# A nanobody against a Desulfobacterales response regulator domain

The starting design is a nanobody that sits against a helix and a neighbouring loop of its target, a response regulatory domain-containing protein from Desulfobacterales.

Target sequence: MKKVLVVDDDPDITLLVKTKLEKTGRYTVIFTNAGADTLRLAGSEKPDLILCDIDMPDKFGGDVARELGEDEDTRDIPVLFFSSLVSPGDIRDGMVGGRQMVSKSSAPEELIQRIDGMLA

Starting nanobody: EVQLVESGGGLVQPGGSLRLSCTASGMPTSDPHVGWYRQAPGNQRELAATIYWGPSWWYADSVKGRFTISRDKNTVYLQMNSLKPEDTAVYYCHLWQHEAWQQKNAYWGQGTQVTVSS

A model of the two together, with the target as the first chain:
């Protein structure tokens, strides 16, 4: 069973994602609604992937990714960005600006397939 | 439009029980998610319990085993047992819908005060 950490300031969204991912039977999901808690939780929970919103009021997702990459306990954890600011048409080969990305406007199965692929 | 009216709050001693009600009028034709948030003085609003379409329930760890959310037609209930002083908060009914992974519509009640004190 793979563990996913979901980071998003909107509790409705983190719970929606948790519900959908756990229904697959392949994932256990933990979440935080504060970007600032991400490094601590990544170190203590040791998730297999971090799904991270980009635009959070307390901390930008890019800053979160940088902090994860600088810590030896978390730097190998894949990060997938989850953004309402990017349409599916802006994403090329799953990437925007050198970062793995899925649009929040994408179909639910697209997110699940991306996570499946990143953890294969 | 959608209006949410909460009731059932009040003052109760530790260990007591309350039942909150939330009645929705003007409900959207598609089935929304419905839940209860709470906000204690000086804290951010937090999600306590929710019902998702499909028979799915979620509870915060701080209330699991003590709170039960249920729905009858256009009314959502929160049964709160074994209440503790840390449950003191304004409780808000929240109704929302999503499209893909985004909120589409979201509605809030005005809140009902729950105070747990001896």
């Amino acid at each position: 069973m793979k563990k996913v950490l979901v980071v998003d300031d909107d509790p409705d969204i983190t719970l929606l994602v948790k519900t959908k991912l756990e229904k697959t039977g392949r994932y256990t999901v933990i979440f935080t609604n504060a970007g600032a808690d991400t490094l601590r939780l990544a170190g203590s929970e040791k998730p297999d992937l971090i799904l991270c919103d980009i635009d959070m009021p307390d901390k930008f997702g890019g800053d979160v990714a940088r902090e994860l990459g600088e810590d030896e306990d978390t730097r190998d954890i894949p990060v997938l960005f989850f953004s309402s600011l990017v349409s599916p048409g802006d994403i090329r080969d799953g990437m925007v600006g050198g970062r793995q990305m899925v649009s929040k406007s994408s179909a639910p199965e697209e997110l699940i397939q991306r996570i499946d692929g990143m953890l294969a | 439009e959608v209006q949410l009216v909460e009731s059932g709050g009040g003052l109760v001693q530790p260990g007591g029980s309350l039942r909150l009600s939330c009645t929705a009028s003007g409900m959207p034709t598609s089935d929304p998610h419905v839940g209860w948030y709470r906000q204690a003085p000086g804290n951010q609003r937090e999600l306590a319990a929710t019902i998702y379409w499909g028979p799915s329930w979620w509870y915060a760890d701080s209330v699991k085993g003590r709170f039960t959310i249920s729905r009858d037609k256009n009314t959502v209930y929160l049964q709160m047992n074994s209440l503790k002083p840390e449950d003191t908060a304004v409780y808000y009914c929240h109704l929302w819908q999503h499209e893909a992974w985004q909120q589409k519509n979201a509605y809030w009640g005005q809140g009902t005060q729950v105070t747990v004190s001896s």

Numbering runs sequentially along each chain, without an antibody scheme. All structures and binding effects here are computed, and none has been measured.

The nanobody's CDR2 lies against target Leu15, Leu16 and Phe31. Binder Tyr37, His94, Trp96 and Gln103 hydrogen-bond to target Asp12, while binder Trp101, in CDR3, reaches a largely hydrophobic pocket between the helix and the loop around target Lys104. Each variant is built on the baseline, the best design so far, and compared with it.

## CDR3 along the target helix

Problem: Binder His98 packs against target Leu16. What does His98Met do?

Solution: It is predicted to impair binding severely, and no reliable pose emerges. Methionine suits a leucine neighbour in principle, so histidine's shape or polar ring may matter more than hydrophobicity.

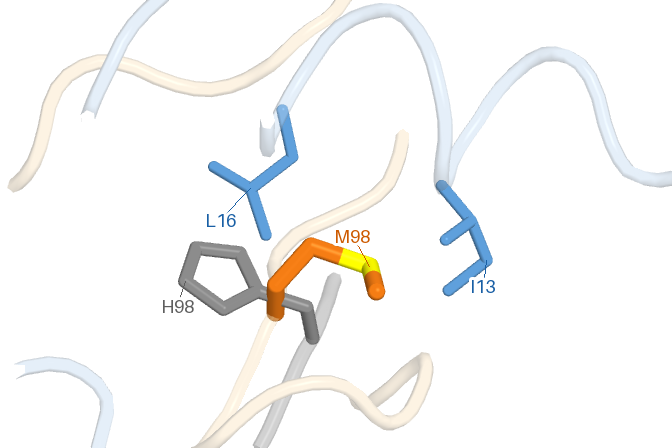
His98Met near target Ile13 and Leu16, with the old side chain gray, the new one orange and target residues blue. Dashes in these pictures mark polar contacts in a single prediction; the description keeps to bonds found in a majority of the models.

Problem: Binder Gln103 hydrogen-bonds to target Asp12. How does Gln103Arg fare?

Solution: Predicted binding is improved, and this variant becomes the baseline. Arginine forms salt bridges with target Asp10 and Asp12, plausibly outweighing the loss of binder Tyr37's contact with target Pro11.

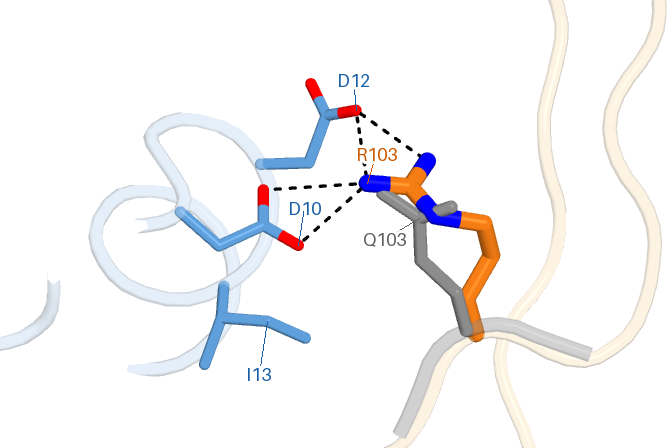
Gln103Arg beside target Asp10, Asp12 and Ile13.

## CDR2 and the tip of CDR3

Problem: In this baseline, binder Tyr52 rests on target Leu15 and Thr19. What follows from Tyr52His?

Solution: Predicted binding is essentially unchanged, so the baseline stays. Histidine makes no lasting target contact, which suggests that tyrosine's packing contributes little.

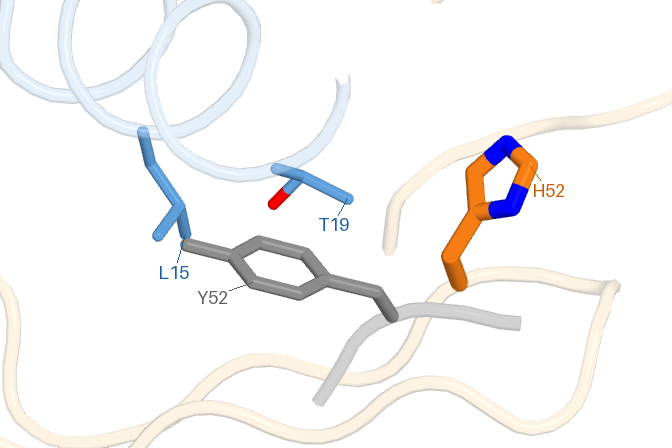
Tyr52His near target Leu15 and Thr19.

Problem: Tyr52 still lies on the helix, and binder Trp101 touches target Leu16, Val17, Lys20, Phe82, Lys104, Pro108 and Leu111. What about Tyr52Ser + Trp101Phe?

Solution: The pair is predicted to improve binding and is carried forward. Serine has no steady contact, while phenylalanine keeps all of tryptophan's partners and its backbone hydrogen bond to target Lys104. The smaller ring evidently suffices, but neither substitution can be credited separately.

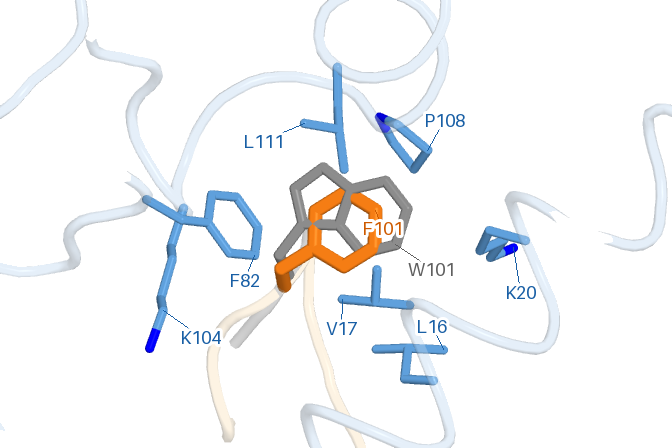
Trp101Phe among target Leu16, Val17, Lys20, Phe82, Lys104, Pro108 and Leu111.

Problem: Binder Gly54 has no steady target contact, and binder Ala100 packs against target Ser105. What happens with Gly54Ala + Ala100Asn?

Solution: Predicted binding is improved, and both join the baseline. Ala54 grazes target Thr19. Asn100 hydrogen-bonds to the backbone of target Ser105 and packs along the loop through Pro108. An amide suits exposed backbone and may explain the gain, though it is not tested alone.

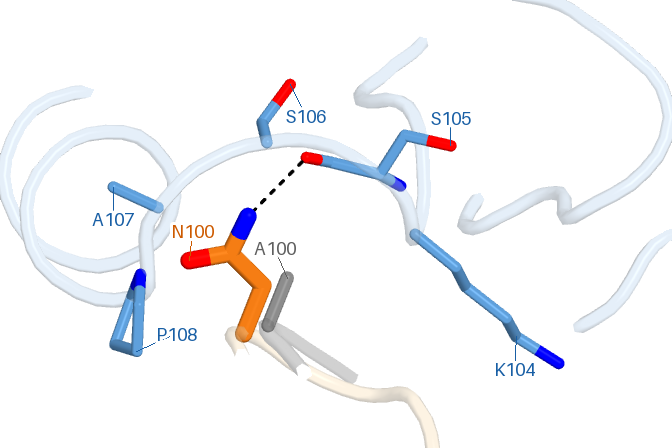
Ala100Asn along the target loop from Lys104 to Pro108.

Problem: Binder Ser56 touches target Lys18, and Asn100 holds the target's Ser105 loop. What is the effect of Ser56Arg + Asn100Asp?

Solution: Predicted binding is sharply reduced, with no dependable pose. Arginine may repel the lysine, and aspartate's side chain cannot donate a hydrogen bond as asparagine's can. Either could be responsible.

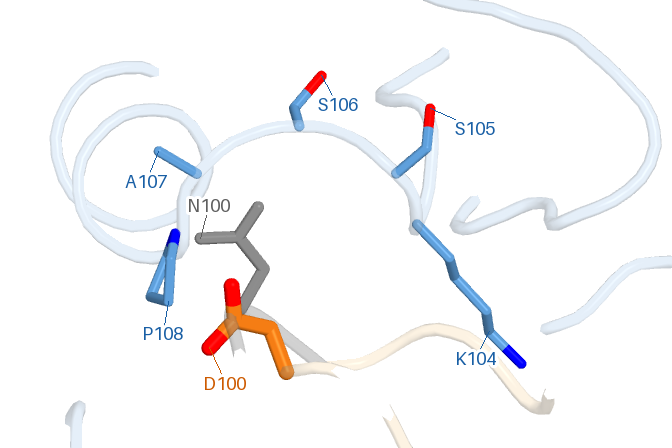
Asn100Asp beside the target loop from Lys104 to Pro108.

## Around the target's aspartates

Problem: Binder Pro32 makes no lasting target contact, whereas binder His33 now hydrogen-bonds to target Asp12 and packs on it, Leu15 and Leu16. How does Pro32Tyr + His33Ile compare?

Solution: It is predicted to impair binding and is set aside. Tyr32 finds no partner, and Ile33 keeps only target Leu15. Despite some new contacts elsewhere, binder His98 also loses a hydrogen bond to Asp12, and binder Asp31 a salt bridge to target Lys23. Lost polar pairing is a likely cause, although replacing proline could also alter the loop.

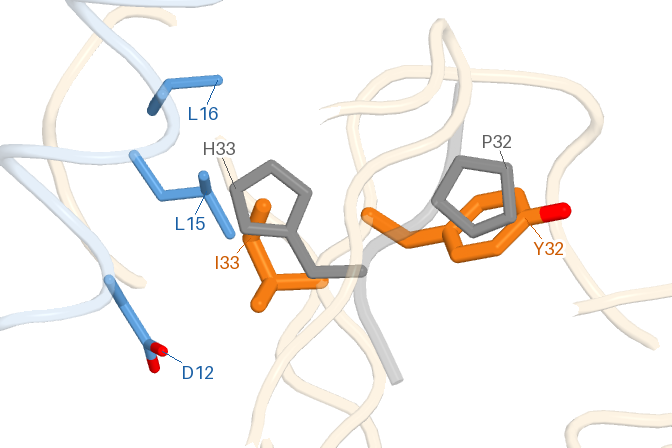
Pro32Tyr + His33Ile near target Asp12, Leu15 and Leu16.

Problem: Binder Arg103 forms a salt bridge with target Asp12. What does the charge reversal Arg103Glu do?

Solution: Predicted binding is improved, giving a new baseline. Glutamate has no steady target contact. Elsewhere, binder Leu47, Ser56 and Trp58 gain packing on target Pro11, Leu15 and Phe31 respectively, while other contacts go, including binder Trp96's hydrogen bond to Asp12. The nanobody may settle differently, but the contacts do not clearly explain the gain. The salt bridge appears dispensable.

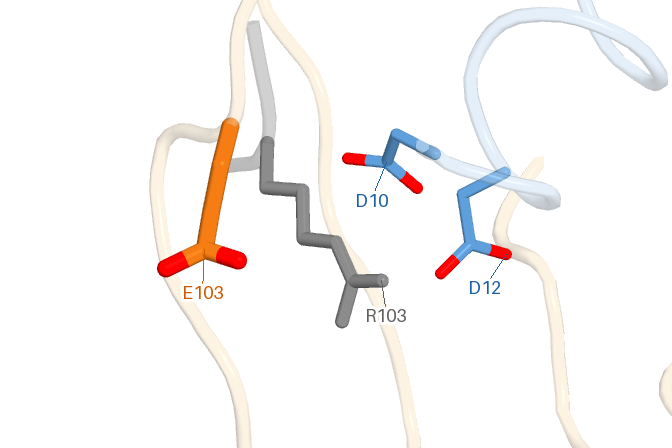
Arg103Glu near target Asp10 and Asp12.

## The pocket and its rim

Problem: Binder Phe101 occupies the pocket lined by target Leu16, Val17, Phe82 and Leu111. What comes of Phe101Gln?

Solution: Predicted binding drops steeply, and the model cannot place the nanobody with confidence. A flexible polar amide is probably a poor replacement for a ring among these nonpolar side chains.

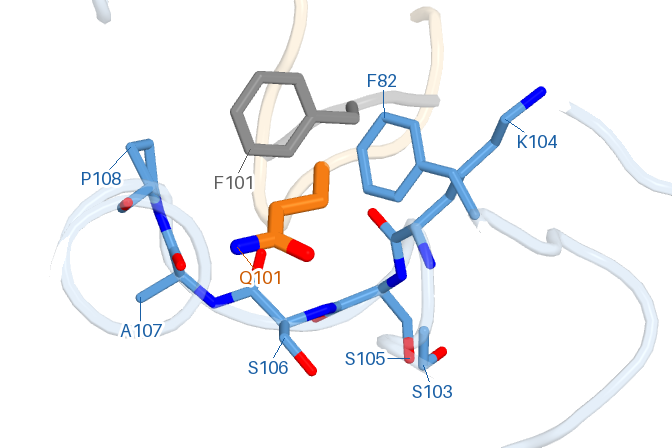
Phe101Gln laid onto the baseline pose, near target Phe82 and the stretch from Ser103 to Pro108.

Problem: Binder His98 still contacts target Leu16. How does the branched side chain of His98Ile fare?

Solution: It is predicted to impair binding heavily, leaving no trustworthy pose. As with methionine, hydrophobicity alone seems unable to replace histidine.

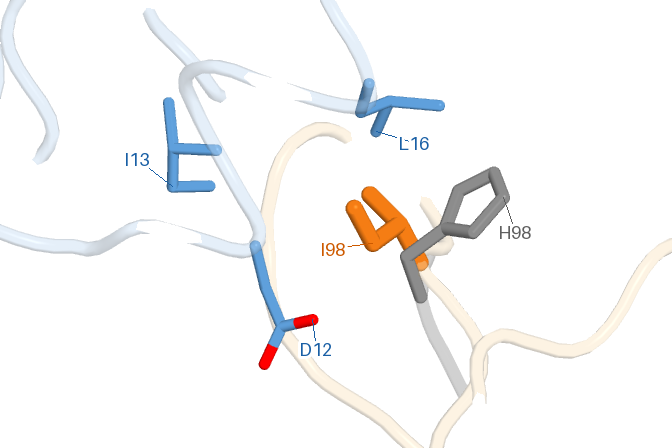
His98Ile laid onto the baseline pose, near target Asp12, Ile13 and Leu16.

Problem: Binder Phe101 spans the pocket from target Leu16 to Leu111. What happens with Phe101Ile?

Solution: Predicted binding is greatly reduced. Isoleucine keeps target Phe82, Lys104, Pro108 and Leu111 and adds a backbone hydrogen bond to Ser106, but loses Leu16, Val17 and Lys20. Binder His33 also lets go of target Asp12. Isoleucine is probably too short to bridge the pocket as either aromatic ring does.

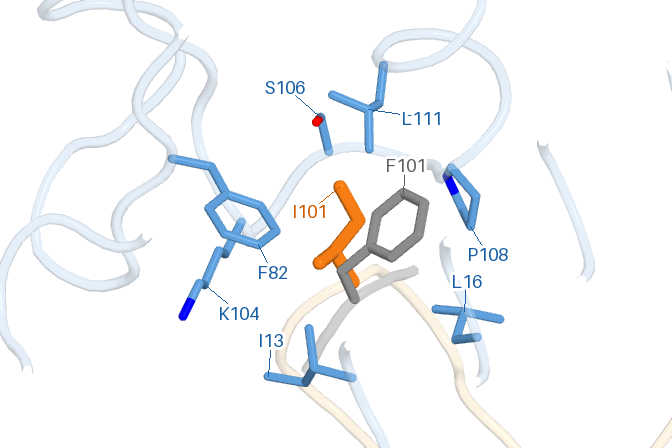
Phe101Ile among target Ile13, Leu16, Phe82, Lys104, Ser106, Pro108 and Leu111.

## The CDR1 and CDR2 side

Problem: Binder Ser52 only brushes target Leu15 and Thr19. What does Ser52Trp change?

Solution: Predicted binding is much reduced. Tryptophan packs on both residues, but binder His33 loses its hold on target Asp12 and Leu15, and new contacts elsewhere do not compensate. Since tyrosine, histidine and serine are tolerated here, the larger double ring may be displacing its neighbours.

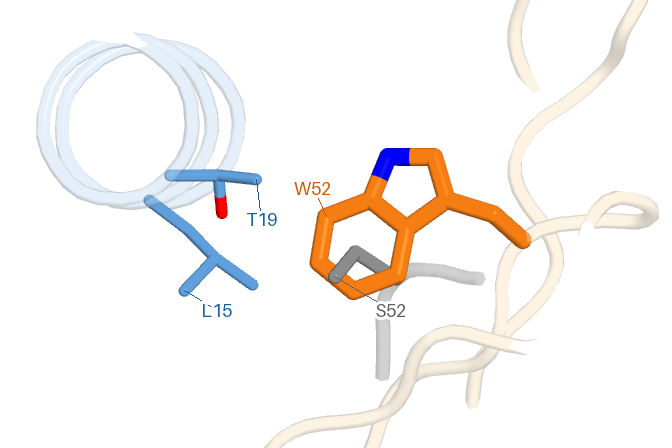
Ser52Trp beside target Leu15 and Thr19.

Problem: Binder Trp58 packs on target Pro11 and Phe31 and hydrogen-bonds to target Asn33. What is the result of Trp58Lys?

Solution: The substitution is predicted to impair binding severely, and the pose becomes uncertain. Lysine can donate hydrogen bonds, but it lacks the broad, flat surface that these target rings probably need.

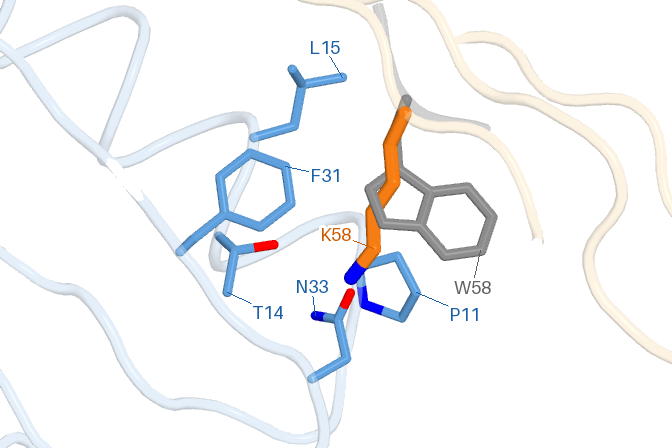
Trp58Lys laid onto the baseline pose, near target Pro11, Thr14, Leu15, Phe31 and Asn33.

Problem: Binder His33 contacts target Asp12, Leu15 and Leu16, and binder Ser56 now touches Leu15. How does His33Asn + Ser56Leu do?

Solution: Predicted binding falls a long way, with no reliable placement. Asparagine may not reproduce histidine's combined packing and hydrogen bonding, or leucine may crowd the helix. The pair cannot tell us which.

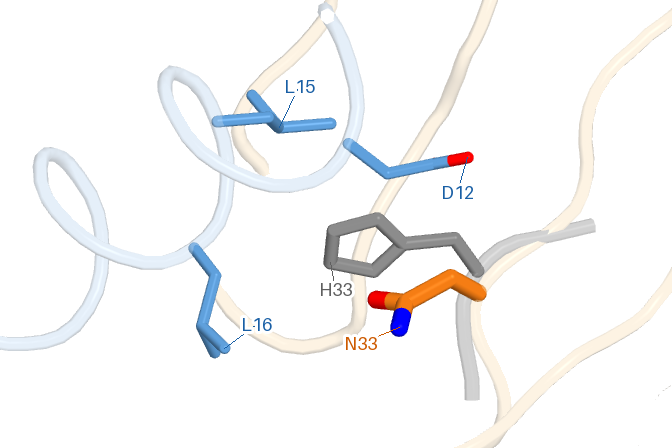
His33Asn laid onto the baseline pose, near target Asp12, Leu15 and Leu16.

## CDR3 together with the other loops

Problem: Binder Thr50 lightly touches target Asp12 and Leu15, while Phe101 sits in the pocket. What about Thr50Glu + Phe101Ile?

Solution: Predicted binding is strongly reduced, and no convincing pose is found. Glutamate may repel Asp12, but Phe101Ile alone already causes a large predicted loss, so we learn little about position 50.

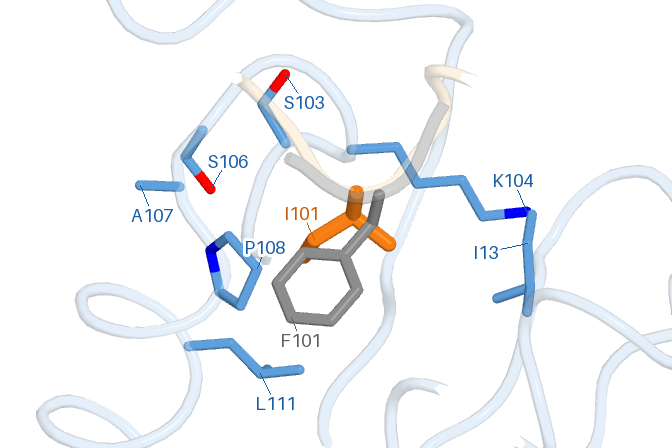
Phe101Ile near target Ile13, Lys104, Pro108 and Leu111.

Problem: Binder Ile51 skims target Leu15, and binder Asn100 contacts target Ser105 and Ser106. What follows from Ile51Leu + Asn100Gln?

Solution: Together they are predicted to impair binding greatly, without a dependable pose. Glutamine's extra carbon could misplace the amide, or leucine could disturb the base of CDR2. Chemically similar residues can still differ in fit.

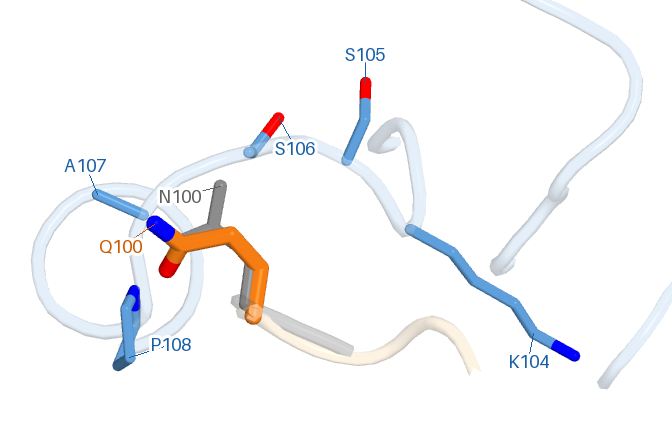
Asn100Gln beside the target loop from Lys104 to Pro108.

Problem: Binder His33 bonds to target Asp12, and binder Phe101 packs between target Leu16 and Pro108. What does His33Asn + Phe101Met do?

Solution: Predicted binding is far lower, and the nanobody's position is unresolved. Both sites lose a ring, which fits the earlier results, but their shares of the loss are unknown.

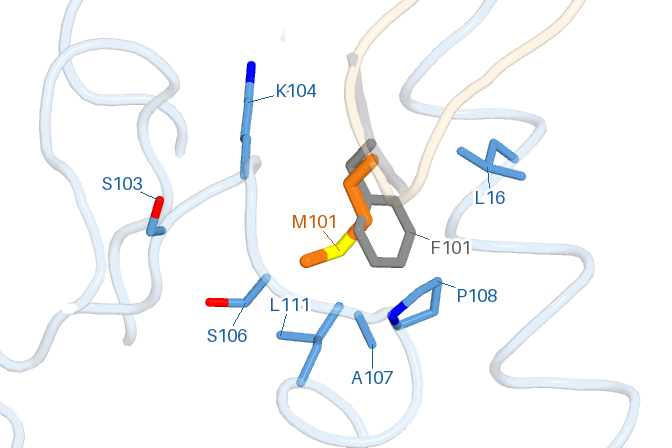
Phe101Met near target Leu16, Lys104, Pro108 and Leu111.

Problem: Binder His98 lies against target Leu16. How does another aromatic residue fare in His98Tyr?

Solution: It is predicted to impair binding drastically, with no credible pose. Taken with methionine and isoleucine, this suggests a need for histidine's compact, polar ring, which the leucine contact alone does not explain.

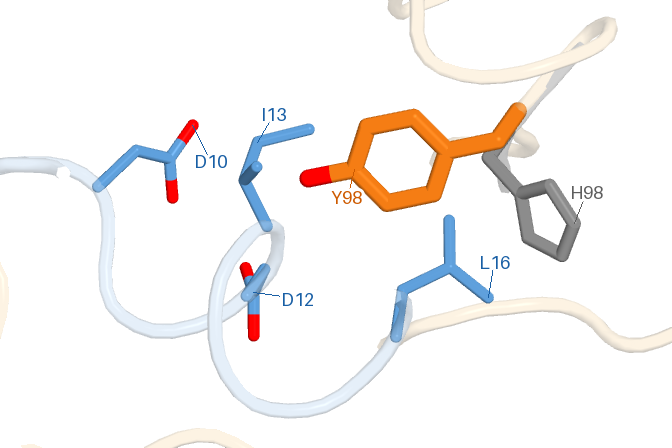
His98Tyr near target Asp10, Asp12, Ile13 and Leu16.

## The whole interface

The best design is the baseline reached with Arg103Glu. Relative to the start it carries Tyr52Ser + Gly54Ala + Ala100Asn + Trp101Phe + Gln103Glu. Its predicted binding is greatly improved, and its interface is modelled with confidence.

Final nanobody: EVQLVESGGGLVQPGGSLRLSCTASGMPTSDPHVGWYRQAPGNQRELAATISWAPSWWYADSVKGRFTISRDKNTVYLQMNSLKPEDTAVYYCHLWQHENFQEKNAYWGQGTQVTVSS

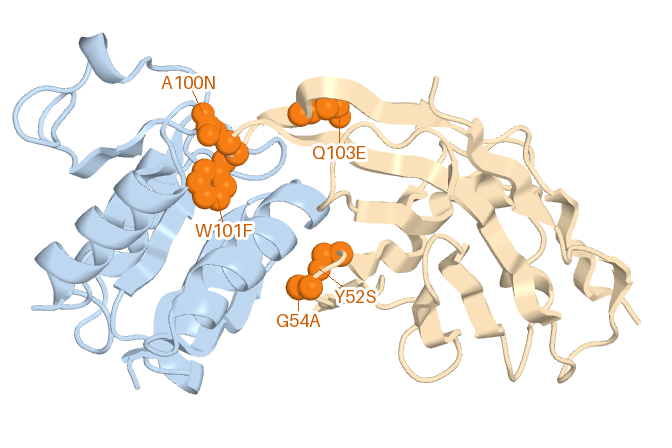
The final complex, with the target pale blue, the binder pale orange and side chains that differ from the start as orange spheres.

The predictions favor an aromatic ring at binder position 101, spanning the pocket from target Leu16 and Val17 to Phe82, Pro108 and Leu111, with its backbone bonded to target Lys104. Along the helix they favor binder His98 against Leu16 and binder Trp58 over Pro11 and Phe31. Binder Trp96 packs on target Asp12, Ile13 and Leu16 but is never varied.

Binder His33, bonded to target Asp12, and binder Asn100, bonded to the target's Ser105 backbone, also appear favored, though both are changed only in pairs. Binder position 52 can stay small, and position 103 does best as a glutamate with no steady target contact.

The predictions argue against glutamine or isoleucine at binder position 101, replacing His98, lysine at 58 and tryptophan at 52. They also warn against adding packing in one place at the expense of histidine's hydrogen bond to target Asp12.